Learning what a bacterial HU-family protein wants from a two-helix binder

The target is an HU family DNA-binding protein from Blautia, and the sequence shown may be one domain of it. HU proteins are small bacterial proteins that bind DNA and help organise the chromosome.

The target sequence is: MGKFTENKERTLTQAMFTRRLSGSMGITYDEAERIVSEVKRELVKCMLDGLCVKWRGFGTFGAIKHKGRIMRNNIFTGGKSESKDHYIVKFRASDNLNKLVSRVLDRSFTSAE

The site combines helices, strands and loops. From the helices come greasy side chains such as Phe17, Leu21, Val36, Val39, Leu43, Met47, Leu97 and Val101, with the positively charged Arg20 and Lys40 among them. The strands add the aromatic residues Trp55, Phe58, Phe61 and Phe91, together with a stretch from His86 to Lys90. The loops contribute Arg10, Leu12 and Gly57, among others.

The binder is a 66-residue minibinder with two helices joined by a loop. At the start, its helix 1 sets Ile11 against the target's Phe17, Arg20 and Leu21, while Glu7 and Glu14 form salt bridges with Arg20. Its helix 2 places Ile48 on the target's Phe61 and Phe91, and Asp46 pairs with Lys40.

The starting binder sequence is: SDGRIGELVEITAEAVQLAQRLQEELEEQVEENGEPDPELQEEFLDAITLAATGAIALEAMMEKES

A model of the two together, with the target as the first chain:
């Protein structure tokens, strides 16, 4: 029953991405690494400021705060617990980006070469 | 130039796929444990960073081609 589209073994590290980016943009590795680092820094700033980033053709992302709660059990059963506030990062790809990703997956699945 | 844009499309798509897979794992953790694993959430942010960088580079190179 297995399908190749469910194979999750492919991994992309930051170093591999940066090297491939430098080649495709025609810039040095150090220049590509700086671009990646600056993008990360700005995305982190937006999330820490509670901003949602909307990006036409790419998607929407940000951190959503989940409020902690005191889980009050029935006092007749006796017991309290609590969870603390935390942030959950969310990403929603645009339709165009999803189509792009699907095209790449189909090529990887069918071509082997 | 055609091969470079194709390579950018490929690495961008790979980063998006990774980010979406990591998000699914995070969503499962939040459902089960009530909170995300901080290390997994950082990996997810890193994957979003790569995807966004690829999208920026694609837009810049396509603008240059026109």
């Amino acid at each position: 029953m297995g399908k190749f589209t469910e194979n999750k073994e492919r991994t992309l590290t930051q170093a591999m991405f940066t090297r491939r980016l430098s080649g495709s943009m025609g810039i040095t590795y150090d220049e590509a690494e700086r671009i990646v680092s600056e993008v990360k820094r700005e995305l982190v700033k937006c999330m820490l400021d509670g901003l949602c980033v909307k990006w036409r053709g790419f998607g929407t992302f940000g951190a959503i705060k989940h409020k902690g709660r005191i889980m009050r059990n029935n006092i007749f059963t006796g017991g309290k617990s609590e969870s603390k506030d935390h942030y959950i990062v969310k990403f929603r790809a645009s339709d165009n980006l999803n189509k792009l990703v699907s095209r790449v997956l189909d090529r990887s699945f069918t071509s082997a070469e | 130039s055609d091969g470079r844009i194709g390579e950018l499309v490929e690495i961008t798509a790979e980063a998006v796929q990774l980010a979406q897979r990591l998000q699914e794992e995070l969503e499962e953790q939040v459902e089960e444990n009530g909170e995300p694993d901080p290390e997994l959430q950082e990996e997810f942010l890193d994957a979003i960073t790569l995807a966004a960088t690829g999208a920026i580079a694609l837009e810049a190179m396509m603008e240059k081609e026109s």

Structures and binding outcomes alike come from a prediction model; they are plausible estimates, and nothing here has been measured.

Each design below is built on the working design, meaning the best one so far, and is compared with it.

1. Q: Tell me what replacing alanine 15 with serine and glutamine 23 with glycine, both in helix 1, does to affinity for the target.
A: Lowers it, by a large margin in the prediction, so the working design stays as it is. In the working design, the side chain of the binder's Gln23 hydrogen-bonds to the backbone of the target's Phe91. Glycine has no side chain to do this, and the model also loses a bond from the binder's Gln41 to the backbone of Val89. Ser15 makes only light contact with Leu12 and Phe17, much as Ala15 does with Leu12. The missing bonds probably matter, though the two replacements are not tested apart.

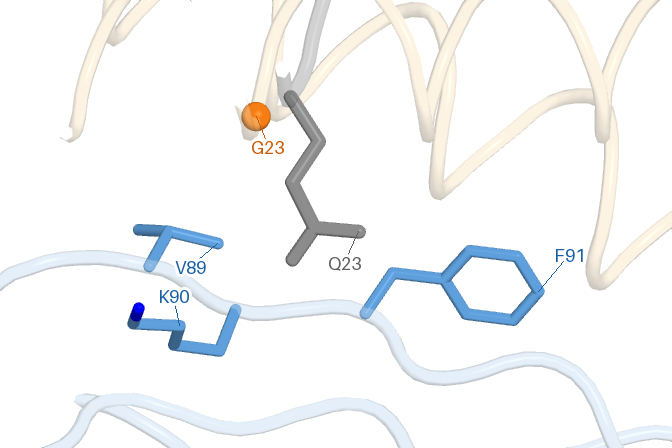
Glutamine 23 to glycine in the binder, old side chain gray and new residue orange, with the target's Val89, Lys90 and Phe91 in blue. Only one of the repeated predictions is pictured each time, with dashes for its possible hydrogen bonds; some don't hold up in repeat predictions, and the text doesn't count them.

2. Q: Could threonine 49 to valine and alanine 55 to aspartate, both in helix 2, weaken the interaction with the target?
A: Unlikely; the pair is predicted to strengthen it, and both replacements join the working design. The contacts hardly explain why. Residue 49 rests on the target's Val39 and Lys40 before and after, and residue 55 stays against Phe58. Valine is greasier than threonine, which may suit a neighbour like Val39, but the credit cannot be divided between the two.

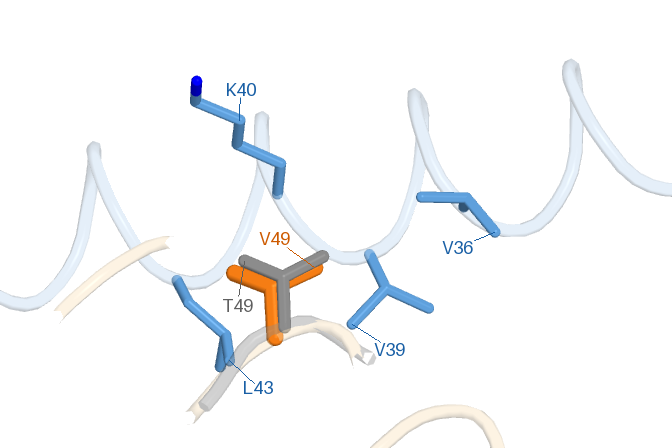
Threonine 49 to valine in the binder, beside the target's Val36, Val39, Lys40 and Leu43.

3. Q: Indicate whether glutamine 20 to tyrosine and glutamate 27 to glutamine, both in helix 1, raise, lower or preserve binding to the target.
A: Preserve it, according to the model; the working design is not changed. Tyr20 keeps the hydrogen bond to the target's Asn98, gains another to the backbone of Ala93 and lies against Phe91. Meanwhile, Gln27 has no charge, so the salt bridge between Glu27 and the target's Lys90 disappears. Gains at one position may be offsetting a loss at the other.

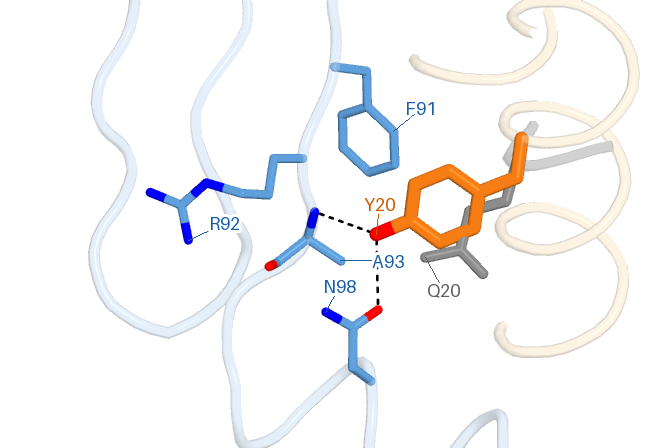
Glutamine 20 to tyrosine in the binder, near the target's Phe91, Arg92, Ala93 and Asn98.

4. Q: Describe how the design with alanine 15 to leucine, glycine 34 to tryptophan, glutamate 42 to aspartate and glycine 54 to tyrosine binds the target compared with the working design.
A: It is predicted to bind far more weakly, and none of the four is kept. The model no longer settles on one way of docking, so there are no new contacts to read. Before the change, Ala15 sits on the target's Phe17, Gly54 grazes the same residue, Gly34 in the loop lightly meets Met71, Ser83 and His86, and Glu42 comes near Lys40. Three of the replacements put much larger side chains where small ones fit, so crowding is a fair suspicion, but no single culprit can be named.

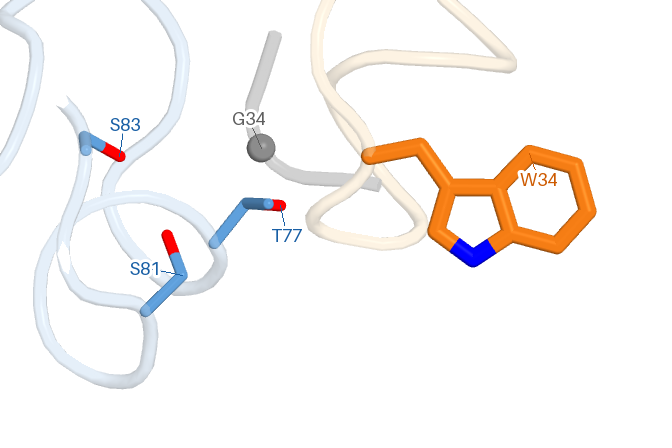
Glycine 34 to tryptophan in the binder, laid onto the earlier design's pose, with the target's Thr77, Ser81 and Ser83.

5. Q: If glutamate 14 to leucine and glutamine 23 to arginine, both in helix 1, were adopted, would they be worth keeping for binding purposes?
A: No, binding is expected to decline sharply with them, and the working design stands. Again the predicted complex has no dependable arrangement. What is at stake is clear from the working design: Glu14 forms a salt bridge with the target's Arg20, and Gln23 bonds to the backbone of Phe91 while resting on its ring. Leucine cannot carry the charge that pairs with Arg20, which may contribute, but the two replacements are not separated.

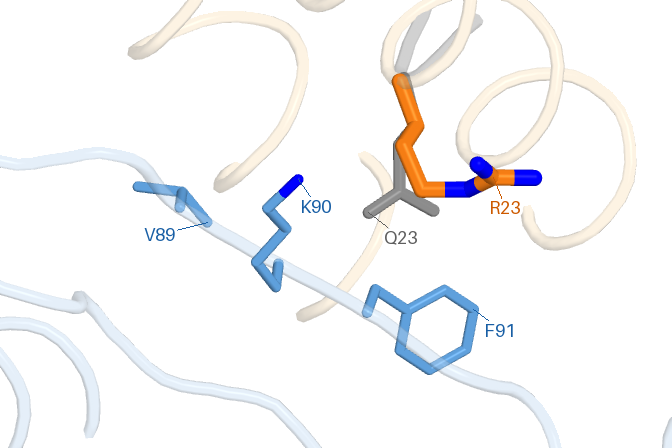
Glutamine 23 to arginine in the binder, laid onto the earlier design's pose, with the target's Val89, Lys90 and Phe91.

6. Q: Could I trouble you to assess whether glutamate 7 to glutamine in helix 1, with glutamate 42 to leucine, threonine 53 to isoleucine and isoleucine 56 to methionine in helix 2, turns this binder into a better or a worse binder?
A: Neither; it is predicted to stay comparable, and the four are left out. Ile53 reaches more of the target's greasy surface, adding Leu21 and Val39 to Phe17 and Val36. Met56 remains on Trp55, and Leu42 finds no lasting partner. Against that, uncharged Gln7 gives up the salt bridge with Arg20, and the binder's Val49 loses its contact with Val39. The extra greasy contact may simply be paying for what is lost.

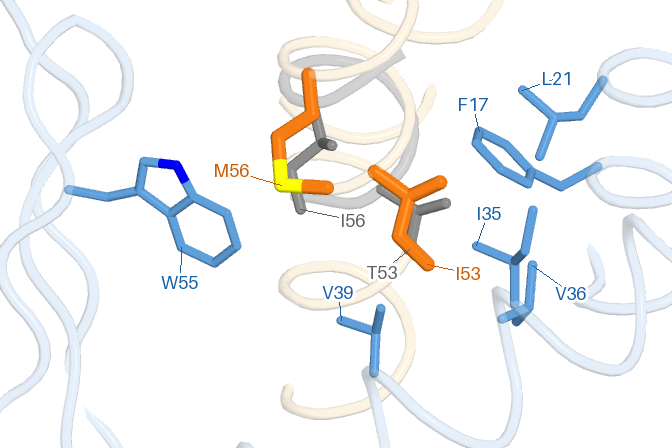
Threonine 53 to isoleucine and isoleucine 56 to methionine in the binder, with the target's Phe17, Leu21, Ile35, Val36, Val39 and Trp55.

7. Q: Tell me what leucine 45 to phenylalanine, in helix 2, does to affinity for the target.
A: Raises it, the model predicts, and Phe45 becomes part of the working design. This replacement is made alone, so the gain belongs to it. Leu45 touches only the target's Met47, whereas Phe45 covers Leu43, Val44 and Met47. A larger greasy side chain on a greasy patch is the likely reason.

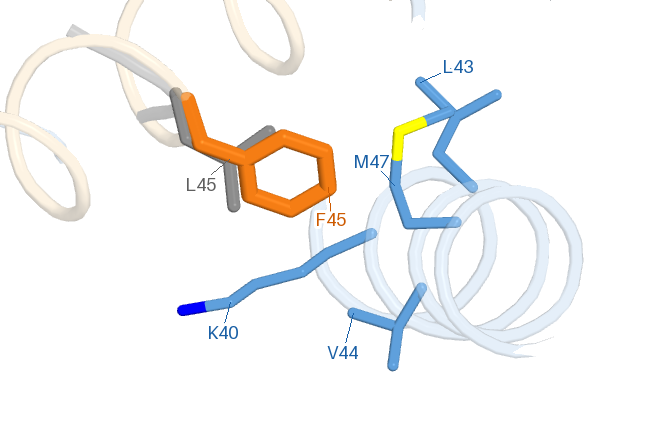
Leucine 45 to phenylalanine in the binder, with the target's Lys40, Leu43, Val44 and Met47.

8. Q: Could arginine 21 to proline in helix 1 and alanine 52 to asparagine in helix 2 weaken the interaction with the target?
A: Yes, they likely weaken it a great deal, and the working design is unchanged. No reliable docked arrangement emerges from the model. Arg21 has no steady contact with the target, while Ala52 nestles against Trp55 and Phe58. Proline tends to break helices, so damage to helix 1 itself is a reasonable guess, though polar Asn52 beside two aromatic residues could also be at fault.

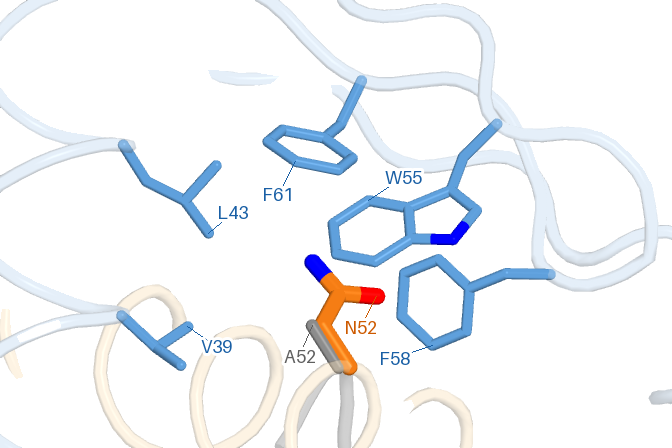
Alanine 52 to asparagine in the binder, laid onto the earlier design's pose, with the target's Val39, Leu43, Trp55, Phe58 and Phe61.

9. Q: Indicate whether leucine 50 to methionine, in helix 2, raises, lowers or preserves binding to the target.
A: Preserves it, by the model's estimate, and Leu50 stays for now. Leu50 lies on the target's Gln14 and Phe17; Met50 keeps Phe17 and exchanges Gln14 for Leu12. One greasy side chain stands in for another of similar size, which probably explains the small effect.

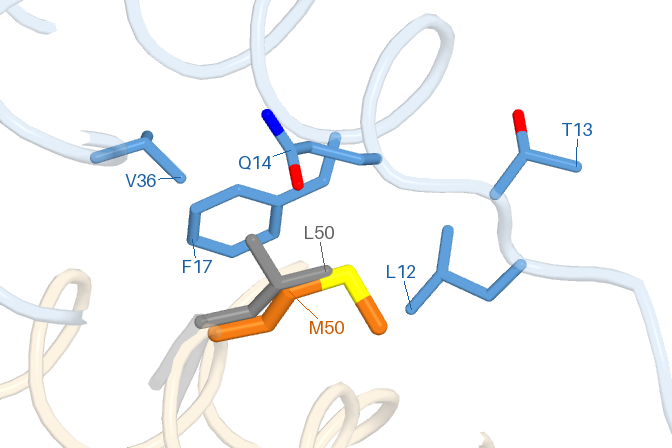
Leucine 50 to methionine in the binder, with the target's Leu12, Thr13, Gln14, Phe17 and Val36.

10. Q: Describe how the design with leucine 8 to arginine, glutamate 10 to arginine, glutamine 17 to histidine and glutamate 27 to glutamine, all in helix 1, binds the target compared with the working design.
A: It is predicted to bind much more weakly, and all four are dropped. The binding pose becomes uncertain. In the working design, Glu10 pairs with the target's Arg20, Glu27 pairs with Lys90, Leu8 rests on Ser24 and Gln17 lightly meets Leu105. Putting arginine at position 10 replaces attraction to Arg20 with likely repulsion, a plausible cause that this mixture cannot confirm.

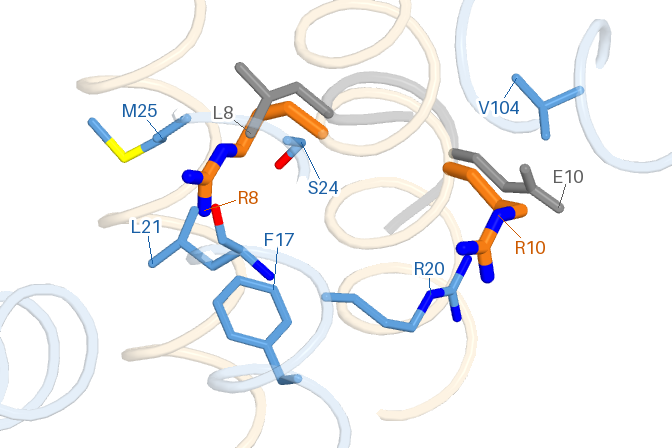
Leucine 8 to arginine and glutamate 10 to arginine in the binder, laid onto the earlier design's pose, with the target's Phe17, Arg20, Leu21, Ser24, Met25 and Val104.

11. Q: If leucine 18 to glutamine, in helix 1, were adopted, would it be worth keeping for binding purposes?
A: Not especially; binding is expected to barely change, and Leu18 remains. Leu18 lies against the target's Leu12. Gln18 stays there too, and its side chain adds a hydrogen bond to that residue's backbone. The new bond may be balanced by the loss of a greasier side chain.

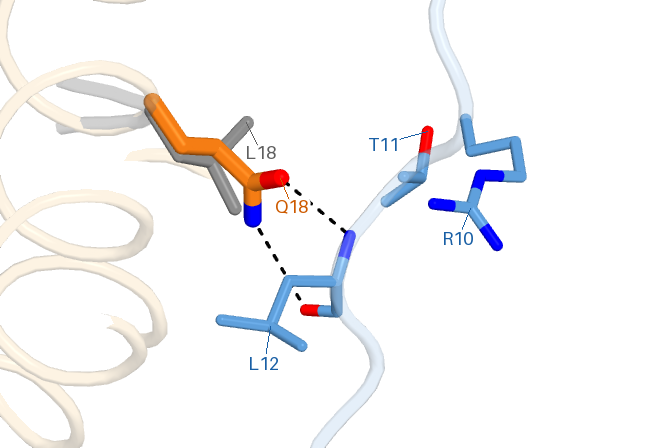
Leucine 18 to glutamine in the binder, with the target's Arg10, Thr11 and Leu12.

12. Q: Could I trouble you to assess whether alanine 19 to glutamine, in helix 1, turns this binder into a better or a worse binder?
A: A much worse binder, in the prediction, so Ala19 is retained. This is a lone replacement, so the drop is its own. Ala19 only skims the target's Phe91, yet with Gln19 the model loses its grip on how the two proteins dock. Glutamine is both larger and more polar than alanine, and there may be no room for it here.

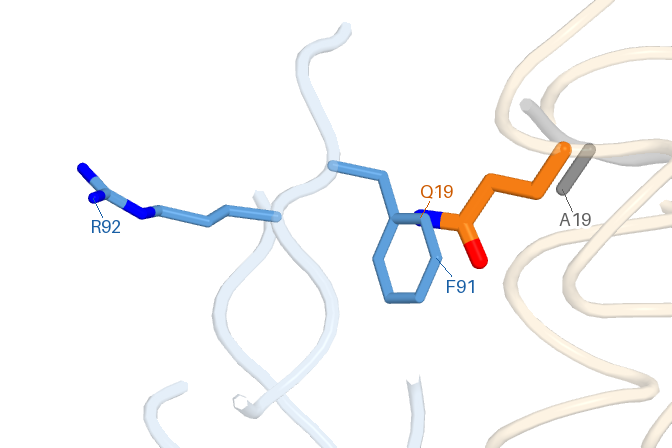
Alanine 19 to glutamine in the binder, laid onto the earlier design's pose, with the target's Phe91 and Arg92.

13. Q: Tell me what arginine 21 to tyrosine, in helix 1, does to affinity for the target.
A: Leaves it unchanged, as far as the model can tell, and the working design keeps Arg21. Neither side chain makes a steady contact with the target, which fits the lack of effect. It also suggests that position 21 can accept a different side chain, which makes proline's effect on the helix a stronger suspect in the earlier failure there.

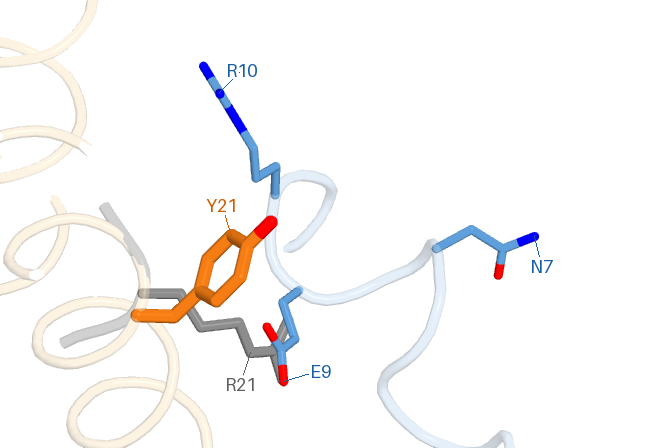
Arginine 21 to tyrosine in the binder, with the target's Asn7, Glu9 and Arg10.

14. Q: Could isoleucine 11 to leucine and glutamine 17 to leucine in helix 1, with leucine 50 to methionine and aspartate 55 to tyrosine in helix 2, weaken the interaction with the target?
A: Unlikely; together they are predicted to strengthen it, and all four enter the working design. Leu11 keeps the target's Phe17, Arg20 and Leu21 and adds Leu12. Leu17 settles on Val101 and Leu105, where Gln17 only grazes Leu105. Tyr55 stays on Phe58, reaches Gly57 and hydrogen-bonds to its backbone. Met50 shows no clear effect when tried alone, so the gain probably comes from wider contact elsewhere, but its exact source is not isolated.

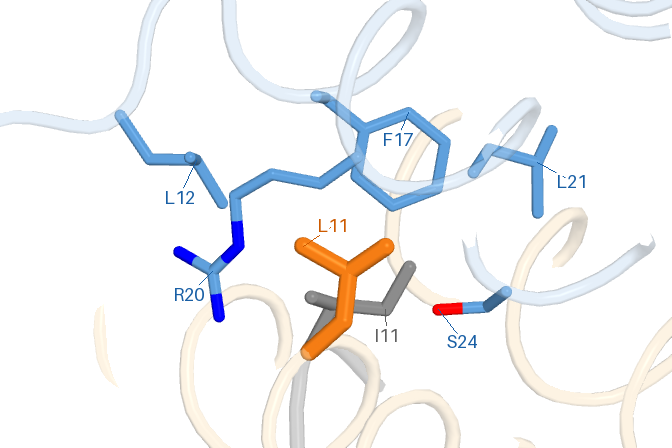
Isoleucine 11 to leucine in the binder, with the target's Leu12, Phe17, Arg20, Leu21 and Ser24.

15. Q: Indicate whether arginine 4 to lysine in helix 1, glutamate 35 to methionine in the loop, and leucine 58 to tyrosine and methionine 61 to tryptophan in helix 2 raise, lower or preserve binding to the target.
A: Preserve it, the model suggests, and none is carried forward. Tyr58 rests more firmly on the target's Leu100 than Leu58 does, and Met35 stays on His86. On the other side, Trp61 loses the contacts that Met61 has with Ser24 and Met25, and Lys4 touches Ser24 only lightly. These small shifts may cancel.

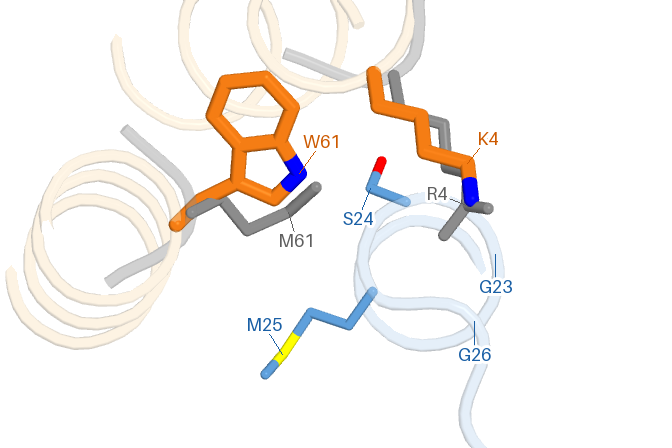
Arginine 4 to lysine and methionine 61 to tryptophan in the binder, with the target's Gly23, Ser24, Met25 and Gly26.

16. Q: Describe how the design with glutamate 35 to methionine alone, in the loop, binds the target compared with the working design.
A: It is predicted to bind just as the working design does, so Glu35 stays. Both side chains lie against the target's His86, and the contact is not visibly altered. The charge on Glu35 seems to matter little here.

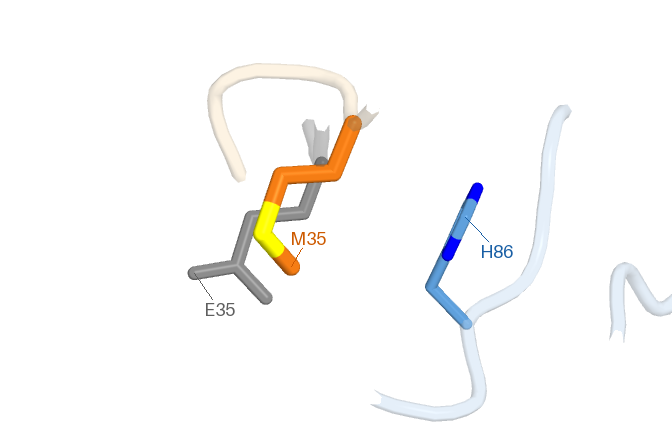
Glutamate 35 to methionine in the binder, with the target's His86.

17. Q: If aspartate 46 to asparagine and tyrosine 55 to phenylalanine, both in helix 2, were adopted, would they be worth keeping for binding purposes?
A: Not especially; predicted binding barely changes, and both are set aside. Asn46 swaps the salt bridge with the target's Lys40 for a hydrogen bond. Phe55 lacks the hydroxyl group of tyrosine and loses the bond to the backbone of Gly57, but it keeps Gly57 and Phe58 and adds Trp55. A new salt bridge between the binder's Glu10 and the target's Arg107 also appears, so losses and gains may balance.

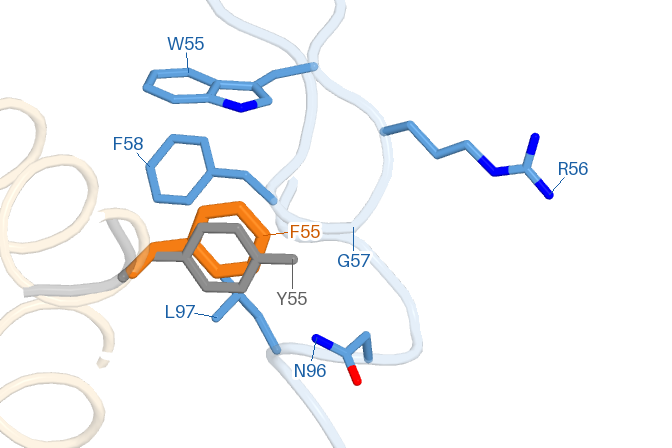
Tyrosine 55 to phenylalanine in the binder, with the target's Trp55, Arg56, Gly57, Phe58, Asn96 and Leu97.

18. Q: Could I trouble you to assess whether leucine 8 to tyrosine, glutamate 10 to aspartate and alanine 13 to glycine in helix 1, with alanine 51 to phenylalanine in helix 2, turns this binder into a better or a worse binder?
A: A far worse binder, by prediction, and the working design holds. The model finds no trustworthy pose. Beforehand, Leu8 sits on the target's Ser24, Ala13 on Val101 and Val104, and Ala51 on Phe58, with Glu10 close to Arg20 and Val104. Phenylalanine is much bulkier than alanine and may not fit at position 51, but any of the four could share the blame.

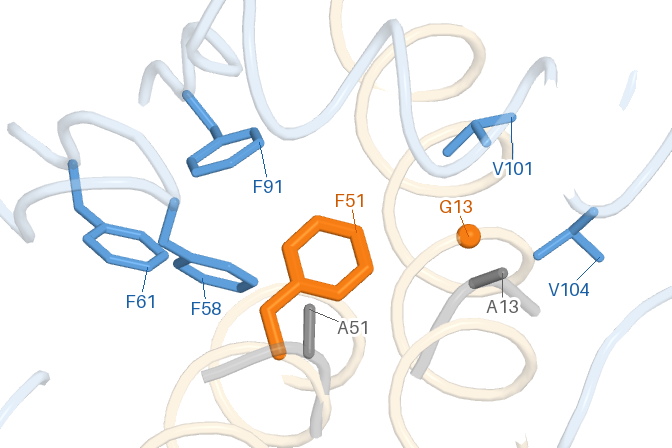
Alanine 51 to phenylalanine and alanine 13 to glycine in the binder, laid onto the earlier design's pose, with the target's Phe58, Phe61, Phe91, Val101 and Val104.

19. Q: Tell me what leucine 11 to glutamine, leucine 17 to serine and leucine 18 to valine in helix 1, with phenylalanine 44 to leucine in helix 2, do to affinity for the target.
A: Lower it, the model predicts, though less drastically than the worst designs, and none is kept. Gln11 forms hydrogen bonds with Ser24 and the backbone of Arg20 but gives up the target's Leu12, Phe17 and Leu21. Ser17 only skims Val101 and Leu105, Val18 has no steady contact, and Leu44 keeps Val89 but loses Lys90 and Phe91. Less greasy contact is the likely common thread, although the four are not separated.

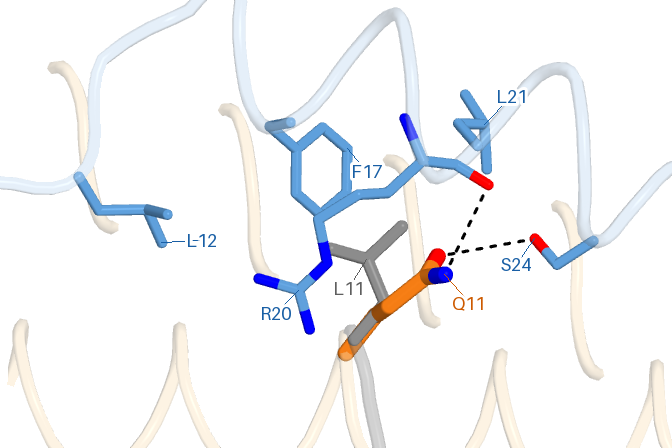
Leucine 11 to glutamine in the binder, with the target's Leu12, Phe17, Arg20, Leu21 and Ser24.

The best design overall is therefore the one reached in the fourteenth trial. It differs from the start by leucine at 11 and 17, phenylalanine at 45, valine at 49, methionine at 50 and tyrosine at 55, and it is predicted to bind far better than the starting design.

The final binder sequence is: SDGRIGELVELTAEAVLLAQRLQEELEEQVEENGEPDPELQEEFFDAIVMAATGYIALEAMMEKES

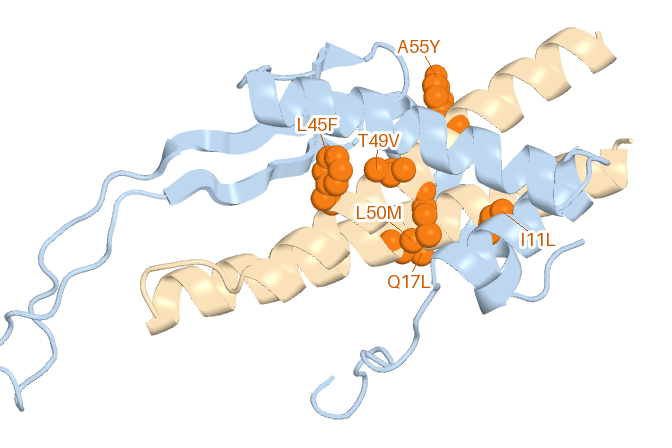
The whole final complex, target in pale blue and binder in pale orange, with the side chains that differ from the start shown as orange spheres.

What does this target want from a binder? The predictions favor greasy side chains along both helices. In helix 1, leucine at 11 and 17 covers Leu12, Phe17, Leu21, Val101 and Leu105 of the target; both arrive with a gain and are lost with a decline, though always in company. In helix 2, phenylalanine at 45 has the clearest support, because it helps on its own. An aromatic residue at 55 suits Gly57 and Phe58, and tyrosine and phenylalanine look interchangeable there. Position 50 accepts leucine or methionine.

Small residues appear to matter where the helices run close to the target. Alanine at 19 is the firmest case, since glutamine alone is predicted to be very harmful. Alanine at 13, 15, 51 and 52 is also worth keeping, with more doubt, because each was changed only alongside others.

Among polar positions, glutamine 23 deserves protection: both designs that replace it are predicted to do much worse, again in company. Negative charge facing Arg20 is sensible, and arginine at position 10 is a poor bet. Still, single salt bridges look expendable, as changes at 7, 27 and 46 can each occur in a design whose predicted binding holds steady.

Positions 21 and 35 are freer, although proline within a helix is best avoided. In short, the predictions favor broad greasy contact, small residues at the tight spots, and caution with bulky or polar replacements there.